Nanobody recognition of a bacterial family 2 glycosyltransferase

A phenylalanine on a strand of the target, a bacterial glycosyltransferase family 2 protein, was the landmark of this binding site. Around it lay mostly nonpolar side chains, accompanied by a few arginines.

Target sequence: MAAVAAAQLLDPAGHAQPCAWQLPGVRASLAGALFLHRRFVVQSGGALTRRVGWAQSSAMFVRRSAAREIGYLDPDFFVYSDETDFCKRLGDAGFHTLYVPMARAIHHEQLSTDRSAGAHRVVEFHRNRDLYMRKHHGPVAAALVRGLTALSYLPRALAALMLSGHDPRWYLLHARKALLPRGEGLREPAGG

Starting nanobody sequence: QVQLQESGGGLVQPGGSLRLSCAASGSTFSESLVGWYRQAPGKQREPVAISSPDGTTNYAEPVKGRFTISRDNAQNKVYLQMNSLKPEDTAVYYCWLFDFDGPAFSWGQGTQVTVSS

This is the structural model for those sequences.
Amino acid sequence: MAAVAAAQLLDPAGHAQPCAWQLPGVRASLAGALFLHRRFVVQSGGALTRRVGWAQSSAMFVRRSAAREIGYLDPDFFVYSDETDFCKRLGDAGFHTLYVPMARAIHHEQLSTDRSAGAHRVVEFHRNRDLYMRKHHGPVAAALVRGLTALSYLPRALAALMLSGHDPRWYLLHARKALLPRGEGLREPAGG
Amino acid sequence: QVQLQESGGGLVQPGGSLRLSCAASGSTFSESLVGWYRQAPGKQREPVAISSPDGTTNYAEPVKGRFTISRDNAQNKVYLQMNSLKPEDTAVYYCWLFDFDGPAFSWGQGTQVTVSS
Repeated sequence: MAAVAAAQLLDPAGHAQPCAWQLPGVRASLAGALFLHRRFVVQSGGALTRRVGWAQSSAMFVRRSAAREIGYLDPDFFVYSDETDFCKRLGDAGFHTLYVPMARAIHHEQLSTDRSAGAHRVVEFHRNRDLYMRKHHGPVAAALVRGLTALSYLPRALAALMLSGHDPRWYLLHARKALLPRGEGLREPAGG
Repeated sequence: QVQLQESGGGLVQPGGSLRLSCAASGSTFSESLVGWYRQAPGKQREPVAISSPDGTTNYAEPVKGRFTISRDNAQNKVYLQMNSLKPEDTAVYYCWLFDFDGPAFSWGQGTQVTVSS
């Protein structure tokens, strides 16, 4: 029944960080585009063990027998969305991912991949997000999510014009690749 | 219901070592997530270490490099080897277990560790 325990992640100073979320979908993307994801998409928090969609890999503790039963990660995903797909497939098989707030783990680095990844990581991230949506929800839902995700980056690009240390072109790259997730990612095409 | 019994606490001088032990009963221990947390007087409970069945571990920053969690699935025990102890490590140490089949979280009554000269 339960196959994943998602521990509450803490930074080294002891502050709780988001570590479990609703599975990707149109509603989750709409909440993100409205900057409401901490209320409606983030599912870590509170004192009670409960079902969640998926967990960040540093927080994810997997029951060995359940992982073996469904197979492991889908190799069509590269770097991104592999744990999200894993939790989705576990759910489809009748297992649960549970947030277990009494289990606490320290994350010694930031949870985001940030801009240190370069343009190839941006492509890879959005390509895998789109692959997940196409695999699990079909092409119409995937298209809606592409649009909503792109829209969520535009206010960040505008805000970056006013903030030192932020490059609006980075957020515009995200918006373009969210909408049209094509180009070279982290894995070179055959013959490349 | 899983019952947990901690042992191995005591008084030790700074720089010393202790090994805490936790015996679990009434569960499928080999598939369970286990760990330790501690609580010093007047402070919030804080994580110490986690061990999962697949061998994944996680340690709190103040203990990393000094403490080692391990498990013995044959004897249904989890251990915490504590080296290079500091006065800041003084606390009641609690073993805990998450049973995926419940699902249920269980903890013991704790064992006192005191580090002072």

All structures and outcomes were computed from predicted complexes, not measured. Numbering is sequential along each chain and follows no antibody scheme.

In the starting design, binder Leu33, Ile50, Ser52 and Thr56 surrounded that phenylalanine, Phe61, while CDR3 spread its aromatic rings over neighbouring target residues. Each step introduced substitutions into the best binder so far, called the reference, and was compared with it.

1. Leu33Ile + Pro53Gly + Phe98Val ranked far lower than the starting design. Leu33 in CDR1 had touched target Phe61, the Pro53 backbone had hydrogen-bonded to target Arg64, and Phe98 had covered target Ala5 and Val100. The variant could not be placed reliably, perhaps because valine lacked the ring's reach and glycine loosened CDR2.

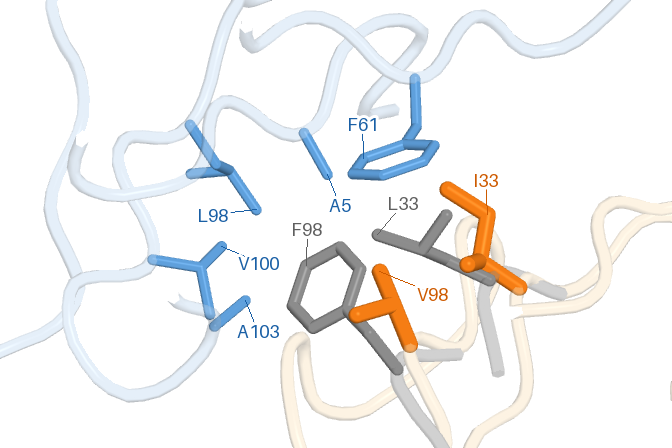
Phe98Val and Leu33Ile near target Ala5, Phe61 and Val100, with old side chains gray, new ones orange and target residues blue. Only one of the repeated predictions is pictured each time, with dashes for its possible hydrogen bonds; the discussion ignores those that don't recur across predictions.

2. With Ser52Asn + Phe100Pro + Phe105Glu, predicted affinity fell sharply. In CDR3, Phe100 had lain against target Ala2 to Ala5 and Arg63, and Phe105 against target Val100 and Met102. No dependable complex emerged, plausibly because both rings were gone and a carboxylate faced nonpolar surface.

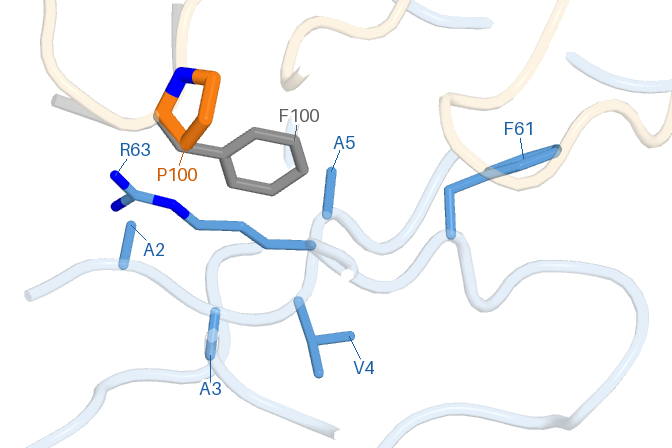
Phe100Pro overlaid on the reference pose, beside target Ala2 to Ala5 and Arg63.

3. Asn58Tyr + Phe100Asn + Phe105Leu was a much poorer predicted binder, with no settled orientation. Asn58 in CDR2 had touched target Ala105 and hydrogen-bonded to the backbone of target Ile106. The effect of replacing it could not be separated from that of shrinking the CDR3 side chains.

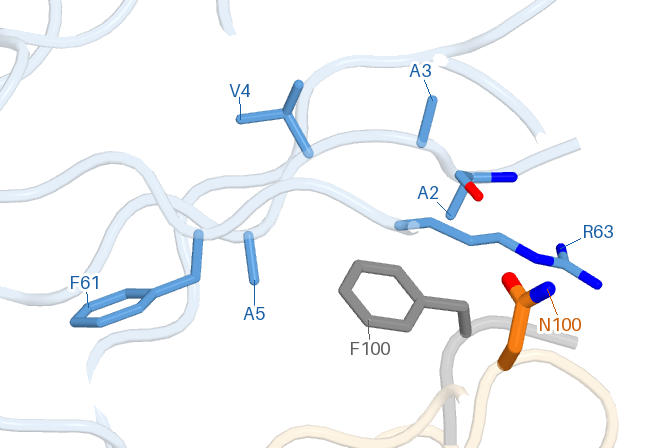
Phe100Asn overlaid on the reference pose, near target Val4, Phe61 and Arg63.

4. Leu33Asn + Ile50Pro + Ser52Asp ranked lower. The original residues had all met target Phe61, with Ile50 also reaching target Ala105. The new pose was uncertain, but polar groups probably made a poor lining for the ring, and proline may have distorted the binder's strand.

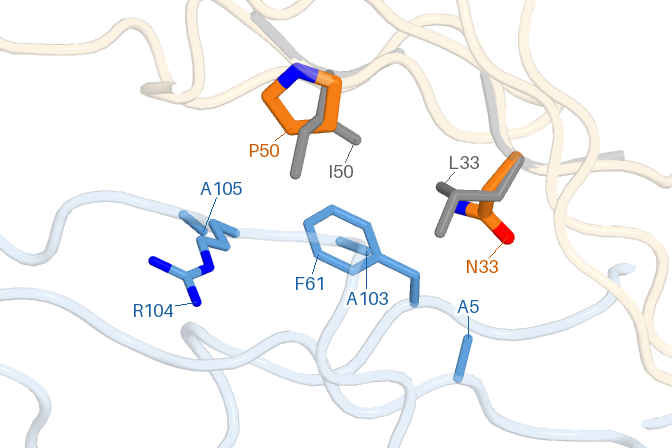
Ile50Pro and Leu33Asn overlaid on the reference pose, near target Phe61 and Ala105.

5. After Asp54Glu + Phe100Ile + Phe105Asp, the modelled interface deteriorated severely and its geometry became doubtful. Asp54 in CDR2 had only grazed target Arg64, so the likelier cause lay in CDR3, where broad rings gave way to a branched chain and a charge.

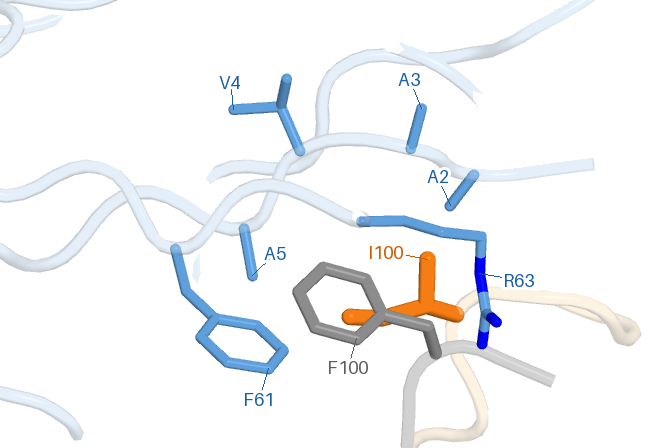
Phe100Ile beside target Ala2 to Ala5, Phe61 and Arg63.

6. Phe98Glu + Asp101Glu lowered predicted affinity greatly and left no credible pose. Asp101 in CDR3 had formed a salt bridge with target Arg63, and glutamate preserved its charge. Suspicion therefore fell more on position 98, where an acid would be costly to bury against target Ala5 and Val100.

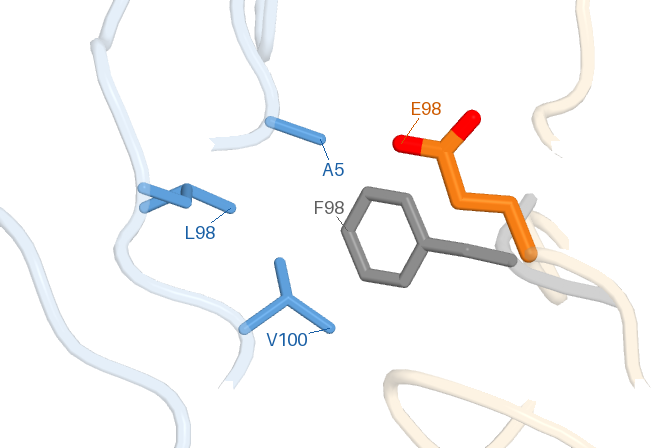
Phe98Glu overlaid on the reference pose, among target Ala5, Leu98 and Val100.

7. Pro53Thr + Tyr59Asp + Asp101Ala ranked higher and became the reference. Thr53 hydrogen-bonded to the backbone of target Val62, whereas the proline's backbone had bonded to target Arg64. Position 59 lost its backbone hydrogen bond to target His108, and binder Asn58 eased away from target Ala105. Ala101 gave up the salt bridge to target Arg63, but binder Glu31 formed one instead, and framework Pro47 reached target Ile106. These gains apparently outweighed the losses, although no single substitution could be credited.

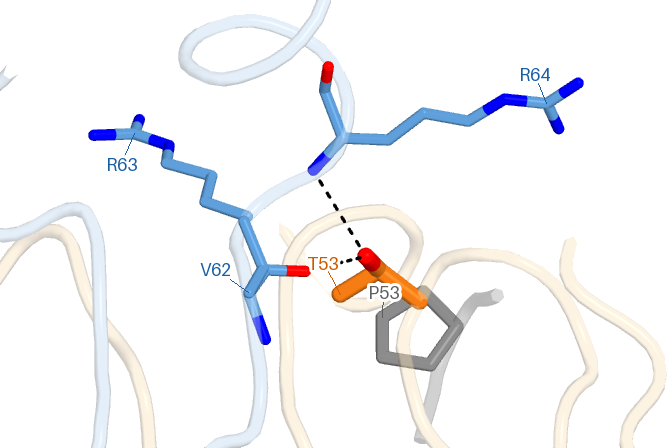
Pro53Thr beside target Val62, Arg63 and Arg64.

8. Ile50Leu + Phe100His + Phe105Leu ranked far below the new reference, and its placement was unresolved. Ile50 had touched target Phe61, and Phe105 had spanned target Val100, Met102 and Ala103. The leucines preserved hydrophobicity but altered shape, while histidine may have been too polar for the target's N-terminal alanines and valine.

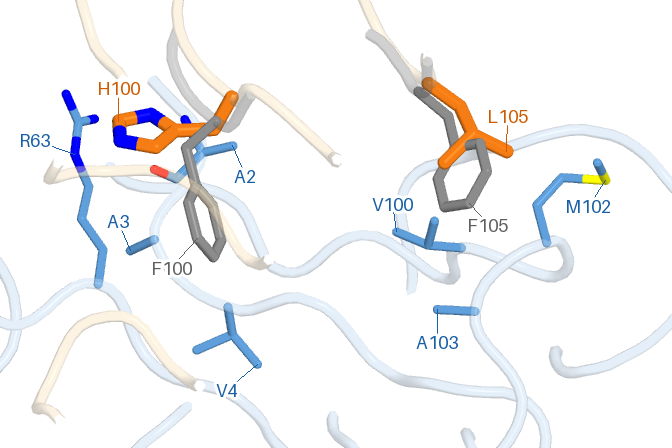
Phe100His and Phe105Leu overlaid on the reference pose, near target Val4, Arg63, Val100 and Met102.

9. With Ser52Gly + Asn58Tyr + Phe100Tyr, predicted affinity rose, and all three were carried forward. Tyr100 kept the phenylalanine's contacts and added a hydrogen bond to the backbone of target Phe61. Where Asn58 had made only glancing contact, Tyr58 lay against target Phe61, Ala105 and Ile106 and hydrogen-bonded to the Ile106 backbone. Gly52, like the serine, merely brushed target Phe61. Elsewhere, binder Pro47 reached target Ala105 and binder Phe98 reached target Thr49. Tyrosine probably suited these sites because they offered nonpolar surface next to available backbone groups. Asn58Tyr had also appeared in step 3, which suggested that its companions caused that decline.

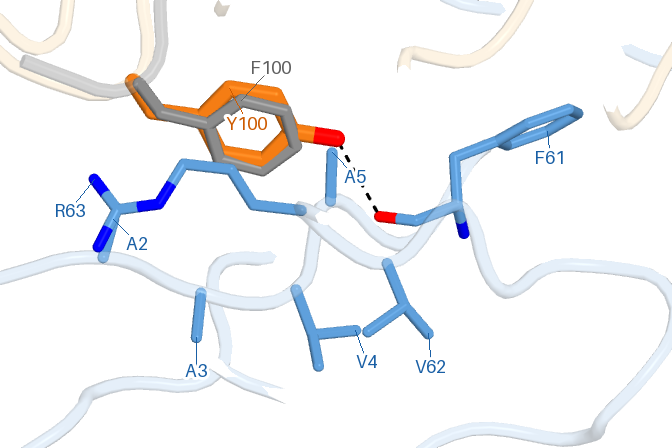
Phe100Tyr among target Ala2 to Ala5 and Phe61 to Arg63.

10. Tyr58Phe + Phe105His gave a far poorer predicted binder with no trustworthy pose. Both positions kept a ring, but 58 lost its hydroxyl near the backbone of target Ile106, and 105 became more polar against target Val100 and Met102. Either change could have been responsible.

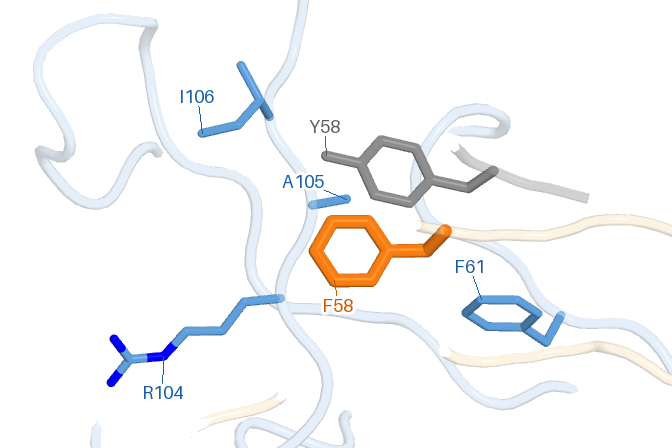
Tyr58Phe beside target Phe61, Ala105 and Ile106.

11. Ile50Val + Gly55Ala + Phe105Gln brought a steep fall in predicted affinity, leaving the complex ill defined. Gly55 had made no lasting target contact. Shortening Ile50 beside target Phe61 and putting an amide on the patch around target Met102 were the more evident liabilities.

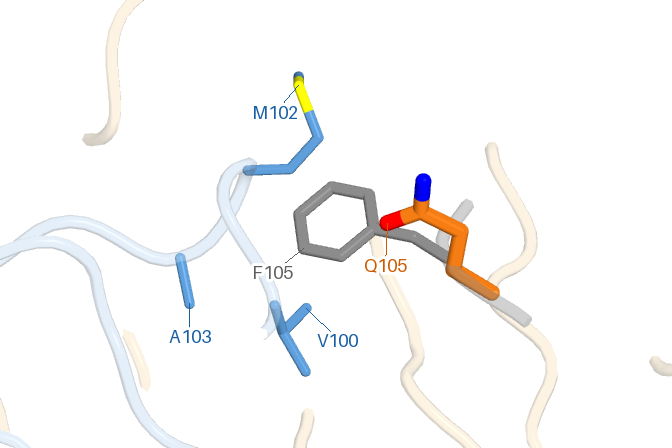
Phe105Gln facing target Val100, Met102 and Ala103.

12. Under Leu33Ile + Thr56Met + Tyr100Leu, the modelled interface deteriorated markedly. Ile33 still met target Phe61, while Met56 found no steady partner. Leu100 retained target Val4, Ala5 and Arg63 but lost Ala2, Ala3 and the hydrogen bond to the Phe61 backbone, suggesting that leucine filled only part of the ring's site. Binder Pro47 also parted from target Ala105 and Ile106, and binder Glu31 lost a hydrogen bond to target Ser65.

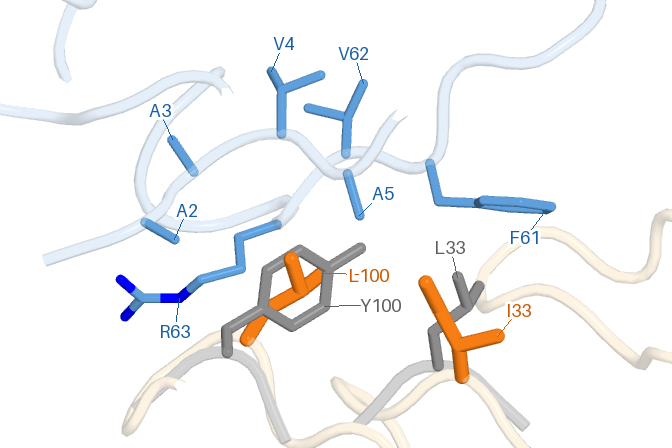
Tyr100Leu and Leu33Ile near target Ala2 to Ala5, Phe61 and Arg63.

13. Ile50Arg + Phe98Leu + Phe105Met ranked much lower and could not be positioned with confidence. Arginine brought bulk and charge to a nonpolar contact with target Phe61. Leucine and methionine, though hydrophobic, may have covered the surface around target Val100 less well than flat rings.

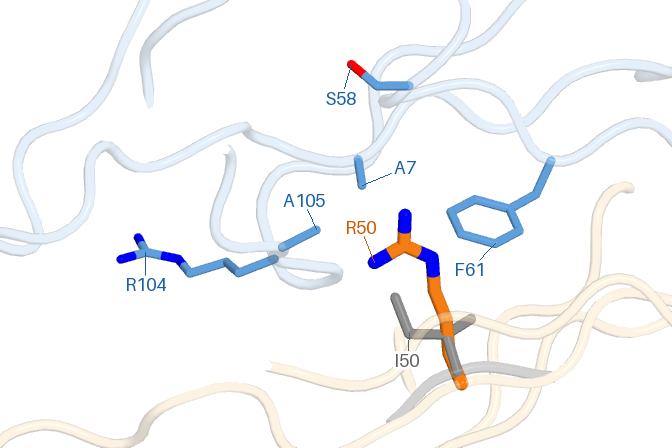
Ile50Arg overlaid on the reference pose, near target Phe61, Arg104 and Ala105.

14. Following Phe98Tyr + Tyr100Ser + Pro103Arg, predicted affinity dropped heavily. Serine removed the ring lying against the target's N-terminus, arginine replaced a compact contact with target Leu98, and Tyr98 added a hydroxyl to a mostly nonpolar site. Without a reliable model, their contributions remained unclear.

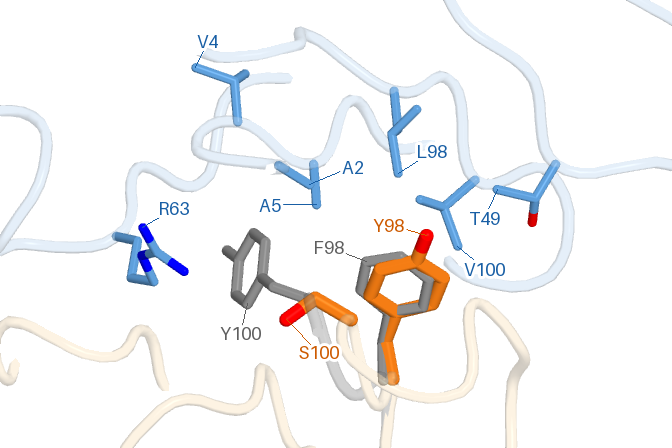
Tyr100Ser and Phe98Tyr overlaid on the reference pose, near target Ala5, Thr49, Arg63 and Leu98.

15. Gly52Ser + Tyr100Val + Phe105Glu was a much poorer predicted binder, again of uncertain orientation. Serine had occupied position 52 in earlier references, which pointed to the loss of the Tyr100 ring and hydrogen bond, or to the charge beside target Met102.

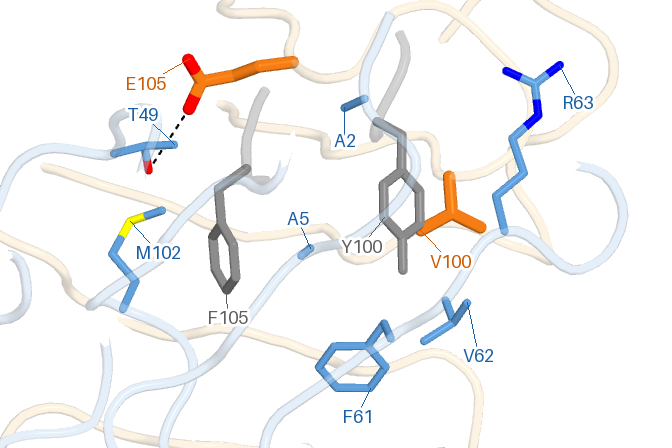
Tyr100Val and Phe105Glu near target Ala5, Phe61, Arg63 and Met102.

16. Gly52Arg + Pro103Leu ranked far lower and yielded no convincing complex, although every aromatic residue remained. The modest former contacts, with target Phe61 and Leu98 respectively, did not explain so large a loss. Crowding by arginine or a change in CDR3 shape was possible.

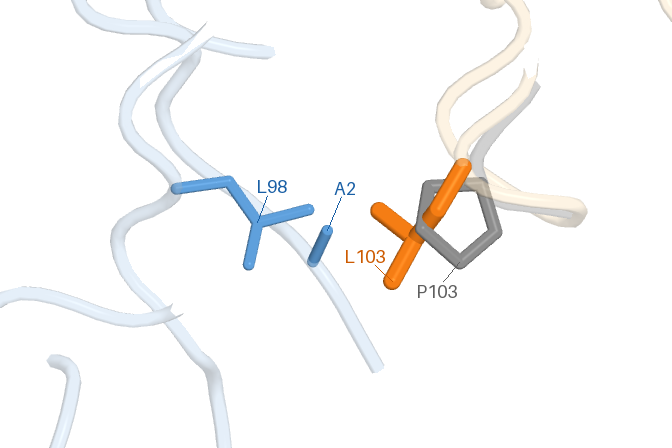
Pro103Leu overlaid on the reference pose, beside target Ala2 and Leu98.

17. With Glu31Arg + Leu33Gly + Gly55Ser, the modelled interface deteriorated greatly and no clear pose survived. Glu31 in CDR1 had paired with target Arg63 and hydrogen-bonded to target Ser65. Reversing its charge probably introduced repulsion, while Gly33 left no side chain to meet target Phe61.

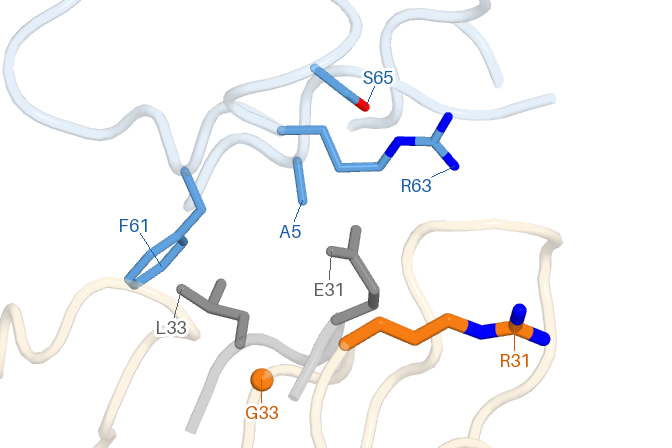
Glu31Arg and Leu33Gly near target Phe61, Arg63 and Ser65.

18. Glu31Pro + Thr53Pro was a better predicted binder and became the reference. Glu31's salt bridge and hydrogen bond disappeared, as did Thr53's hydrogen bonds to the backbone of target Val62 and Arg64. Both prolines instead rested against target Arg63. Binder Phe98 gained target Leu98, while binder Pro47 lost target Ala105. Close packing and stiffer loops may have compensated for the polar contacts, for which water competes.

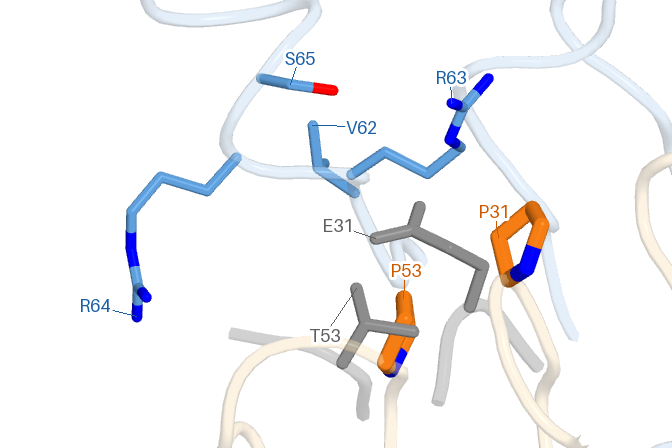
Thr53Pro and Glu31Pro beside target Val62, Arg63, Arg64 and Ser65.

The design from step 18 was the best overall: QVQLQESGGGLVQPGGSLRLSCAASGSTFSPSLVGWYRQAPGKQREPVAISGPDGTTYDAEPVKGRFTISRDNAQNKVYLQMNSLKPEDTAVYYCWLFDYAGPAFSWGQGTQVTVSS

It carried Glu31Pro + Ser52Gly + Asn58Tyr + Tyr59Asp + Phe100Tyr + Asp101Ala, position 53 having returned to proline. It ranked far higher than the starting design, and its interface was predicted with moderate confidence.

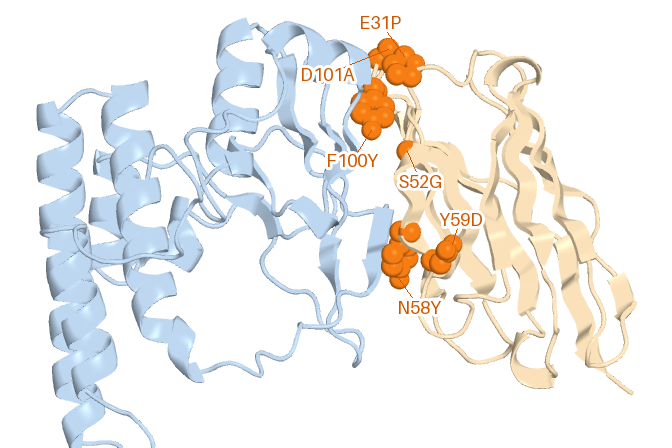
The whole final complex, with the target pale blue, the binder pale orange and side chains that differ from the start as orange spheres.

The predictions favored a binder that covered the target's nonpolar surface with CDR3 rings, although every step combined substitutions and the preferences of single positions were therefore inferred. Binder position 100 suited phenylalanine or tyrosine against target Ala2 to Ala5 and Arg63, with tyrosine also bonding to the Phe61 backbone. Positions 98 and 105 favored phenylalanine around target Val100, and every variant that replaced either ranked far lower.

Around target Phe61, the favored binder residues were aliphatic Leu33 and Ile50, a small side chain at 52, and Tyr58, which bonded to the backbone of target Ile106. Binder prolines at 31 and 53 suited target Arg63, where a salt bridge appeared dispensable. Binder Tyr37, Pro47, Trp96, Pro103 and Trp107 completed the contact with the target segment from Leu98 to Ile106. The predictions argued against shrinking the CDR3 rings, even to hydrophobic replacements, against placing charged or amide side chains on the nonpolar patches, and against pointing a positive charge at target Arg63.